# Reshaping a nanobody against a DUF2703 protein

A leucine at the end of a helix, with a glutamate and a lysine close by, marked this site on a DUF2703 domain-containing protein from a Micrarchaeota archaeon. The binder was a 125-residue nanobody. All structures and binding effects here were computed from a model's assessment of the interface, not measured.

Target sequence: MAKKINIEVRYVDRDTCSRCKKTGENTEKTYRKLKSELEKLGVGVSFKTRKLPLSKLKQSNSVFINGKDLGVLLKEDGGLSVGQSTCYGCSKIMQKPCVCRTYTHKGKRYRYITESMIKEAVMKILRDRIQKMKVQIKIPKKQGKRRA

Starting nanobody: QVQLVESGGGSVQAGGSLRLSCAASGQTFITGRLGWFRQAPGKEREGVAALGLLAGKIYYADSVKGRFTVSLDNAKNTVYLQMNSLKPEDTALYYCAALVLDLLSESSVGLLDYWGQGTQVTVSA

In silico complex, binder last:
Amino acid sequence: MAKKINIEVRYVDRDTCSRCKKTGENTEKTYRKLKSELEKLGVGVSFKTRKLPLSKLKQSNSVFINGKDLGVLLKEDGGLSVGQSTCYGCSKIMQKPCVCRTYTHKGKRYRYITESMIKEAVMKILRDRIQKMKVQIKIPKKQGKRRA
Amino acid sequence: QVQLVESGGGSVQAGGSLRLSCAASGQTFITGRLGWFRQAPGKEREGVAALGLLAGKIYYADSVKGRFTVSLDNAKNTVYLQMNSLKPEDTALYYCAALVLDLLSESSVGLLDYWGQGTQVTVSA
């Protein structure tokens, strides 16, 4: 039941905004690769996209995994920071100057989320899950002593 | 790379007990399943017991349920198989195996199997 990885791409527009289009493409590619392998381990993987109202433009060009922003997931130990740059697509849609998310990952700047970023975020979630499961596994009872 | 080293095999009379150990070491990314297989002479290798670390499940072959228990020592990174009420048909070479999710490849995500060398368990009538 709690053995799922839910991947959600969020965008305001992906027809005019090349960043959102590329993020969506990269995320779907990564989803298909992950689903193929993780289901063999009993982990369900889902993928969906969510079109945002213009009032939530700050969340555009983003990926959420199990409800958490990838930019937050990798901030501390994934070498990722979230920035902004001038965005023609969203400025045309908003009819005013606006900025869209950018990502700096391991010293390189991207206007979109890469497959590597998505894989690392999923890896972080899986490592945390394994650590929690290891803590819950008990040492076997001695023979002939248990349940008596 | 993952290295698996089994220990604890040996000979025992029917009704006895043994505890197998498998120490995992080396570079690993995500171990999704960790457990035990066995192969008797002239038979195909079969799964005995396993921990689905991501699924949070424990698996047992029907032939060993109630007699064998798989467990994990987090601090030692070691998986155990406690085998009680042993029968002659439990005689086999027992292998530790790990199914590892590998994300290092630029082009793929894949599952890799790692196997130990095996440890012999012999149960006499």

Numbering runs sequentially along each chain rather than by an antibody scheme. That leucine, target L41, lay against binder L54 in CDR2 and L99 and L111 in CDR3. On another helical stretch, target M123, L126, R127 and I130 formed a surface shared among binder I30, L54 and L103. Each mutant was made from the best design so far, the template, and compared with it.

## R33H

R33H was predicted to be unfavorable for binding. The CDR1 arginine had donated a hydrogen bond to the backbone of target K40, whereas histidine rested against target L41. The shorter side chain probably could not reach that backbone, and the new packing did not appear to compensate.

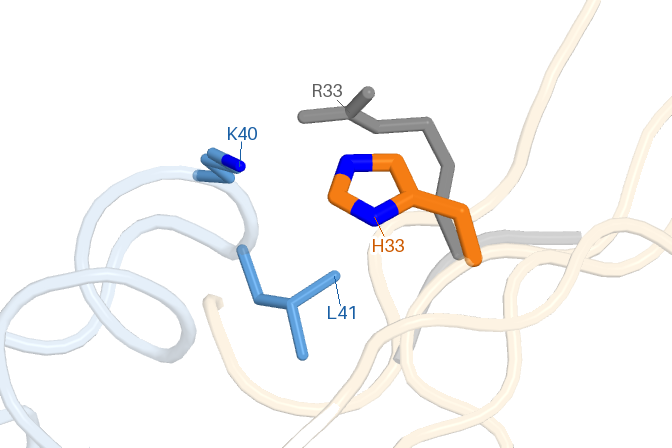
R33H beside target K40 and L41, with the old side chain gray, the new one orange and target residues blue. In every panel, a dashed line is a polar contact in that particular model; the text counts only contacts that most of the models share.

## L101R/S107D

The computed outcome of L101R/S107D was a large loss of binding. In CDR3, L101 had packed against target L38 and S107 had grazed target K33, but the mutant could not be placed reliably. A charge in place of a hydrophobic contact was a plausible cause, though neither swap was tested alone.

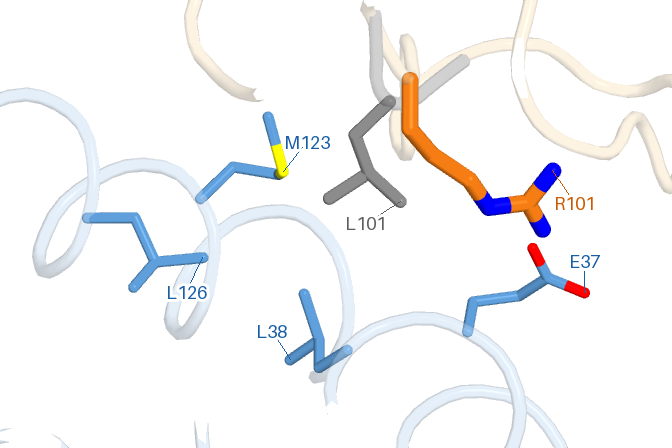
L101R with target E37, L38, M123 and L126.

## L53K/G56F

Relative to the template, L53K/G56F lowered the predicted affinity. Both CDR2 residues had brushed target M133, with L53 also skimming I130. The model settled on no dependable arrangement for the mutant, and such light contacts did little to explain the loss.

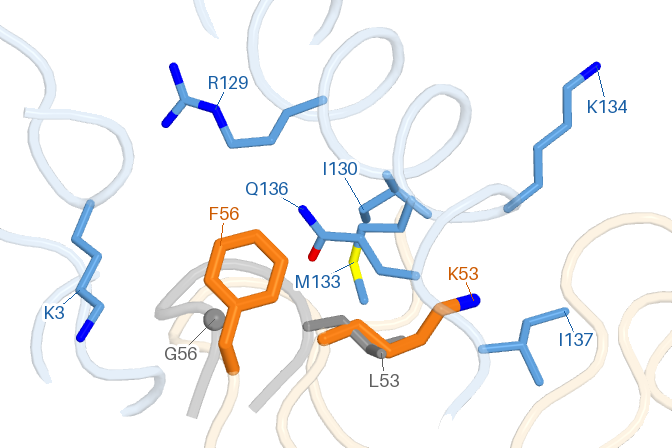
L53K/G56F near target residues including R129, I130, M133, K134 and I137.

## L51I/L53N/L99R

L51I/L53N/L99R had an unfavorable effect on modelled binding. Binder residue 51 lost its packing against target I137 and only grazed V135, while N53 met target I130 and R99 stayed on target L41. The nanobody shifted, bringing L101 onto target M123 but breaking the R33 hydrogen bond. Either lost contact, or a charge against leucine, could have been responsible.

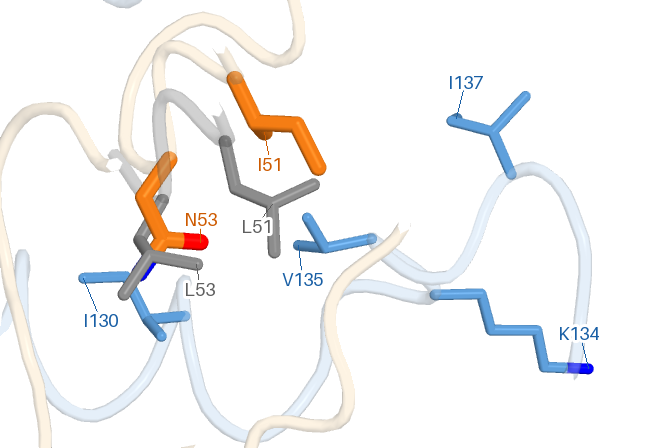
L51I and L53N with target I130, K134, V135 and I137.

## L99A

The outcome of L99A was no real change in predicted binding. Alanine kept only a glancing contact with target L41, and the pose moved. The bulk of this CDR3 leucine therefore seemed dispensable, but the swap was not kept.

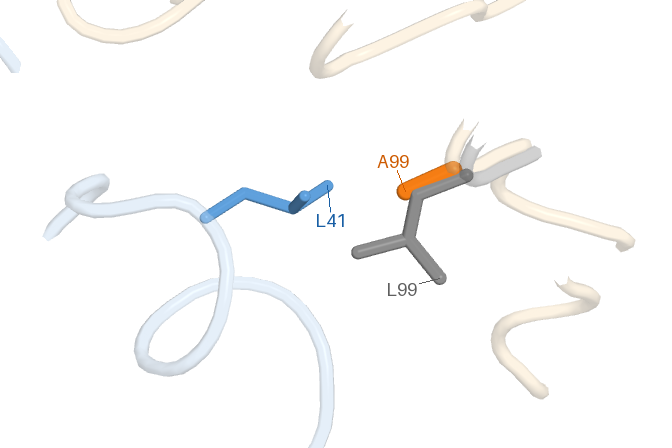
L99A beside target L41.

## I30L/G32N/L112T

With I30L/G32N/L112T, the expected affinity fell. In CDR1, L30 kept isoleucine's partners, target M123, L126 and R127, and N32 packed against target L41, which glycine had only brushed. Binder residue 112 made no lasting contact in either form.

The pose shifted, adding contacts with target K134, R129 and M123, while binder R33 lost its hydrogen bond, A55 left target G42 and V109 left target K33. Giving the glycine a side chain may have displaced the loop, but that swap was not isolated.

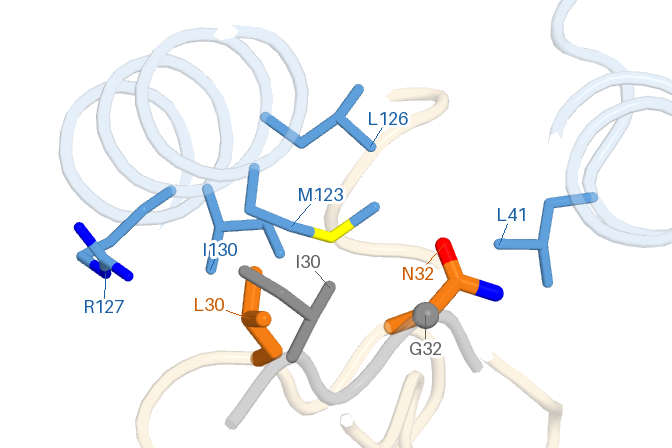
I30L and G32N with target L41, M123, L126, R127 and I130.

## G110K

G110K was predicted to favor binding, and this mutant became the template. Like the glycine, the CDR3 lysine hardly touched target E37. Elsewhere, binder L104 gained packing against target M123, while the R33 hydrogen bond and the A55 contact disappeared. Attraction to the glutamate or a change in loop shape might have helped, but no salt bridge appeared, and the contacts did not clearly explain the gain.

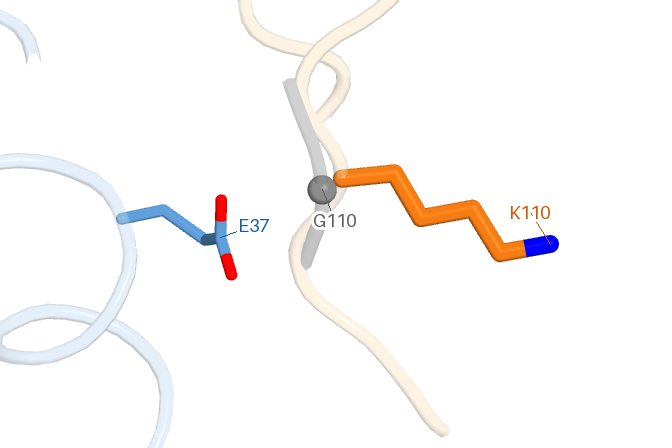
G110K beside target E37.

## L111R

L111R brought a loss of predicted binding. The leucine had lain across target E37, K40 and L41. Arginine kept those partners and formed a salt bridge with E37, but also put its positive charge near K40. Repulsion, or a poorer match to the nonpolar surface, apparently outweighed both the bridge and new packing by binder L53 and L101.

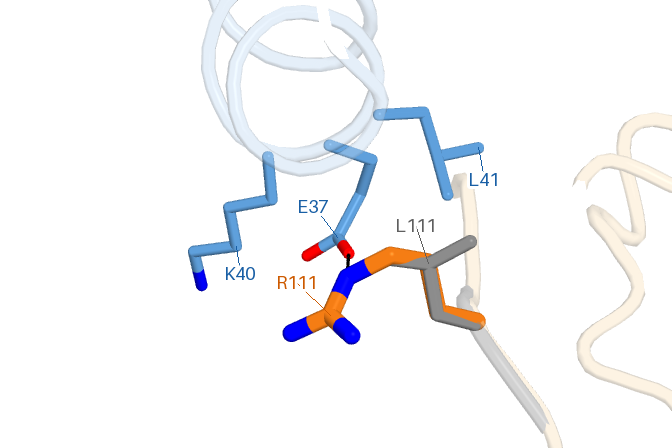
L111R with target E37, K40 and L41.

## L103R

Against the template, L103R lowered the computed affinity. Leucine had packed against target M123, whereas arginine merely grazed target K119. The shifted pose restored the R33 hydrogen bond and gave binder L101 new partners, but pulled L104 off target M123 and L53 off target I130. A cation probably suited neither the methionine nor the neighboring lysine.

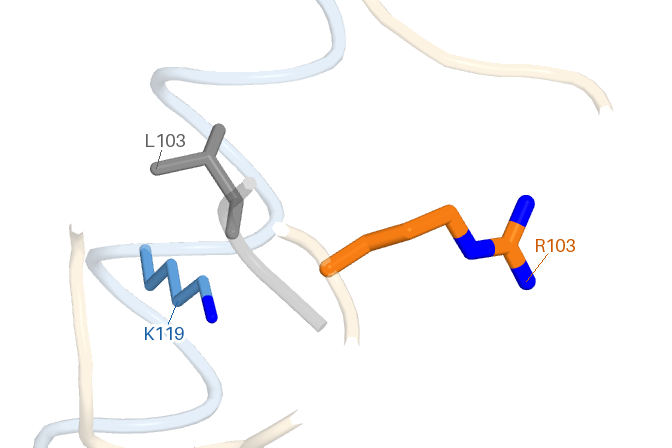
L103R near target K119, with the old binder laid onto the new pose.

## I30L/T31N/L111Q

I30L/T31N/L111Q was strongly unfavorable for predicted binding. Binder I30 had covered target M123, L126 and R127, T31 had brushed target I130, and L111 had spanned target E37, K40 and L41. No trustworthy complex emerged for the mutant. Losing L111 fitted the earlier arginine result, although the CDR1 swaps could have contributed.

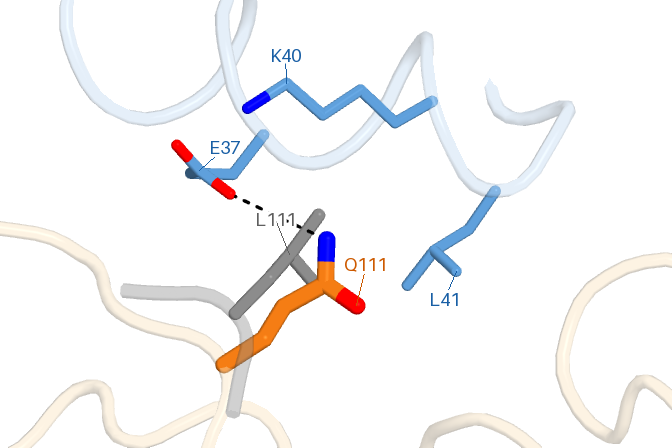
L111Q with target E37, K40 and L41.

## I30L/L53F

The outcome of I30L/L53F was a gain in modelled binding, and both swaps joined G110K in the template. L30 preserved the contacts of I30, while phenylalanine extended the reach of residue 53 from target I130 to K134 and I137. Binder F29 also settled against target R127, and the R33 hydrogen bond returned. Broader nonpolar packing was a reasonable explanation, but the credit belonged to the pair.

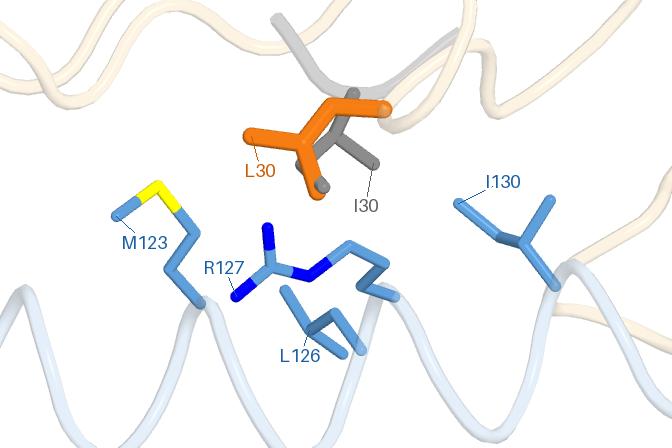
I30L with target M123, L126, R127 and I130.

## T28R/F53Y

T28R/F53Y sharply lowered the predicted affinity. Binder T28 had skimmed target K134, but arginine found no steady partner. Tyrosine held target I130 and K134 but lost I137. Binder F29 left target R127, although framework N74 gained a hydrogen bond to the target K134 backbone. The cost may have come from a hydroxyl on a nonpolar patch, or from added positive charge near a basic helix.

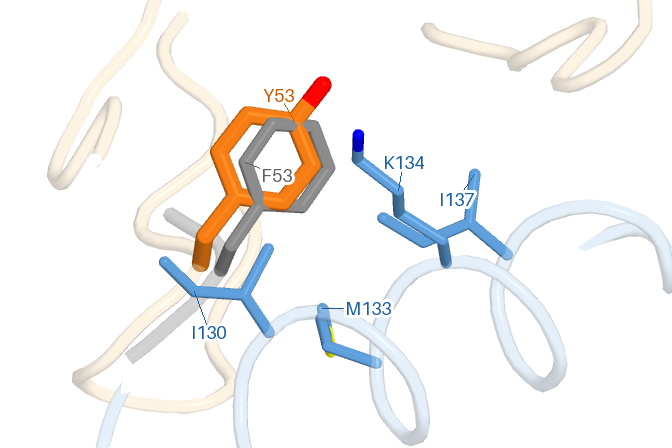
F53Y with target I130, M133, K134 and I137.

## F29D/F53L/S107P

F29D/F53L/S107P was computed to be favorable for binding and became the template. Aspartate kept the contact with target R127 and added a salt bridge to it. The restored L53 retained target I130 and K134 but gave up I137. In CDR3, the backbone at 107, already hydrogen-bonded to target K33, now also engaged K119, which binder E106 released. Charge pairing and a loop stiffened by proline could both have helped, though neither was tested separately.

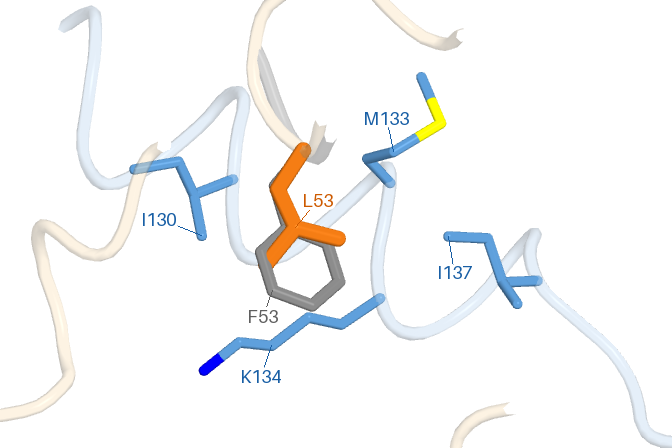
F53L with target I130, M133, K134 and I137.

## L53F/P107S/L112T

L53F/P107S/L112T led to a loss of expected binding. Phenylalanine added target M133 and I137 to its contacts. Serine kept the backbone bond to target K33 and touched E115, but lost K119, while binder residue 112 still had no stable partner.

As the pose moved, binder T28 bonded to target K134 and V109 reached target M123. However, binder L30 left target M123 and L126, and L104 also left M123. The new contacts seemed a poor trade for that hydrophobic packing.

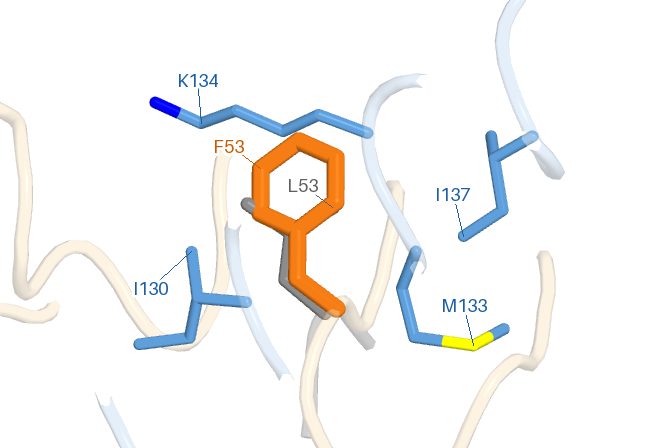
L53F with target I130, M133, K134 and I137.

## G32N/L53F

Relative to the template, G32N/L53F greatly lowered the modelled affinity. Binder G32 had lightly touched target L41, and L53 had rested on target I130 and K134, but the mutant's placement was too uncertain to read. Both mutants carrying G32N had now lost ground, suggesting a need for glycine's small size or flexibility, although other swaps accompanied it each time.

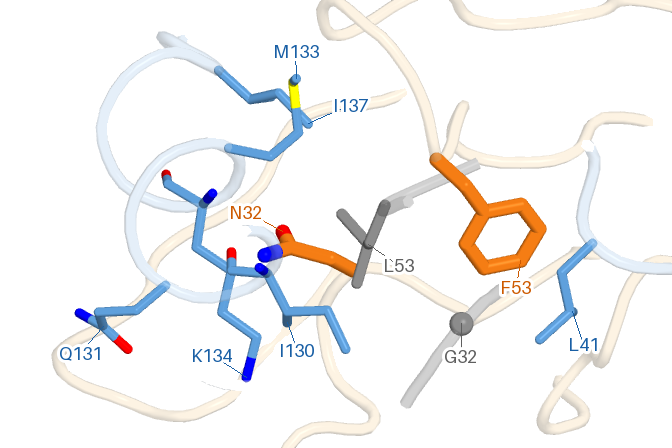
G32N/L53F laid onto the earlier design's pose, with target L41, I130, Q131, M133, K134 and I137.

## The final design and what the target wants

The best design carried F29D/I30L/S107P/G110K. It was predicted to bind far better than the starting nanobody, through a confidently modelled interface.

Final sequence: QVQLVESGGGSVQAGGSLRLSCAASGQTDLTGRLGWFRQAPGKEREGVAALGLLAGKIYYADSVKGRFTVSLDNAKNTVYLQMNSLKPEDTALYYCAALVLDLLSEPSVKLLDYWGQGTQVTVSA

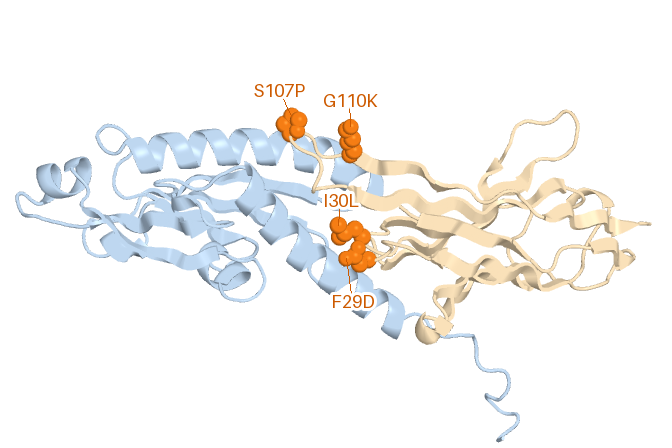
The final complex, with the target pale blue, the binder pale orange and the side chains changed from the start as orange spheres.

The predictions favored hydrophobic side chains over the target's helical surfaces. Binder L30, L103 and L104 covered target M123, L101 met target L38, L111 lay against target L41, and L54 spanned from target L41 to L126 and I130. Binder L51 and framework S71, L72 and N74 extended the interface along target K134 to I139. Position 99 tolerated alanine. At 53, leucine and phenylalanine each appeared in an improved mutant, so the choice seemed to depend on the accompanying swaps.

Around this core, the predictions favored partners for the target's basic residues: aspartate at 29 for R127, and backbone acceptors at P107 and S108 for the lysines K33 and K119. They also preferred arginine at 33, which could reach the target K40 backbone, and lysine at 110, the only gain traced to a single swap.

They disfavored arginine at 103 or 111, even when it made a salt bridge. Less certainly, because the swaps came in groups, they argued against charge at 101, glutamine at 111, polar side chains at 53 and asparagine in place of G32.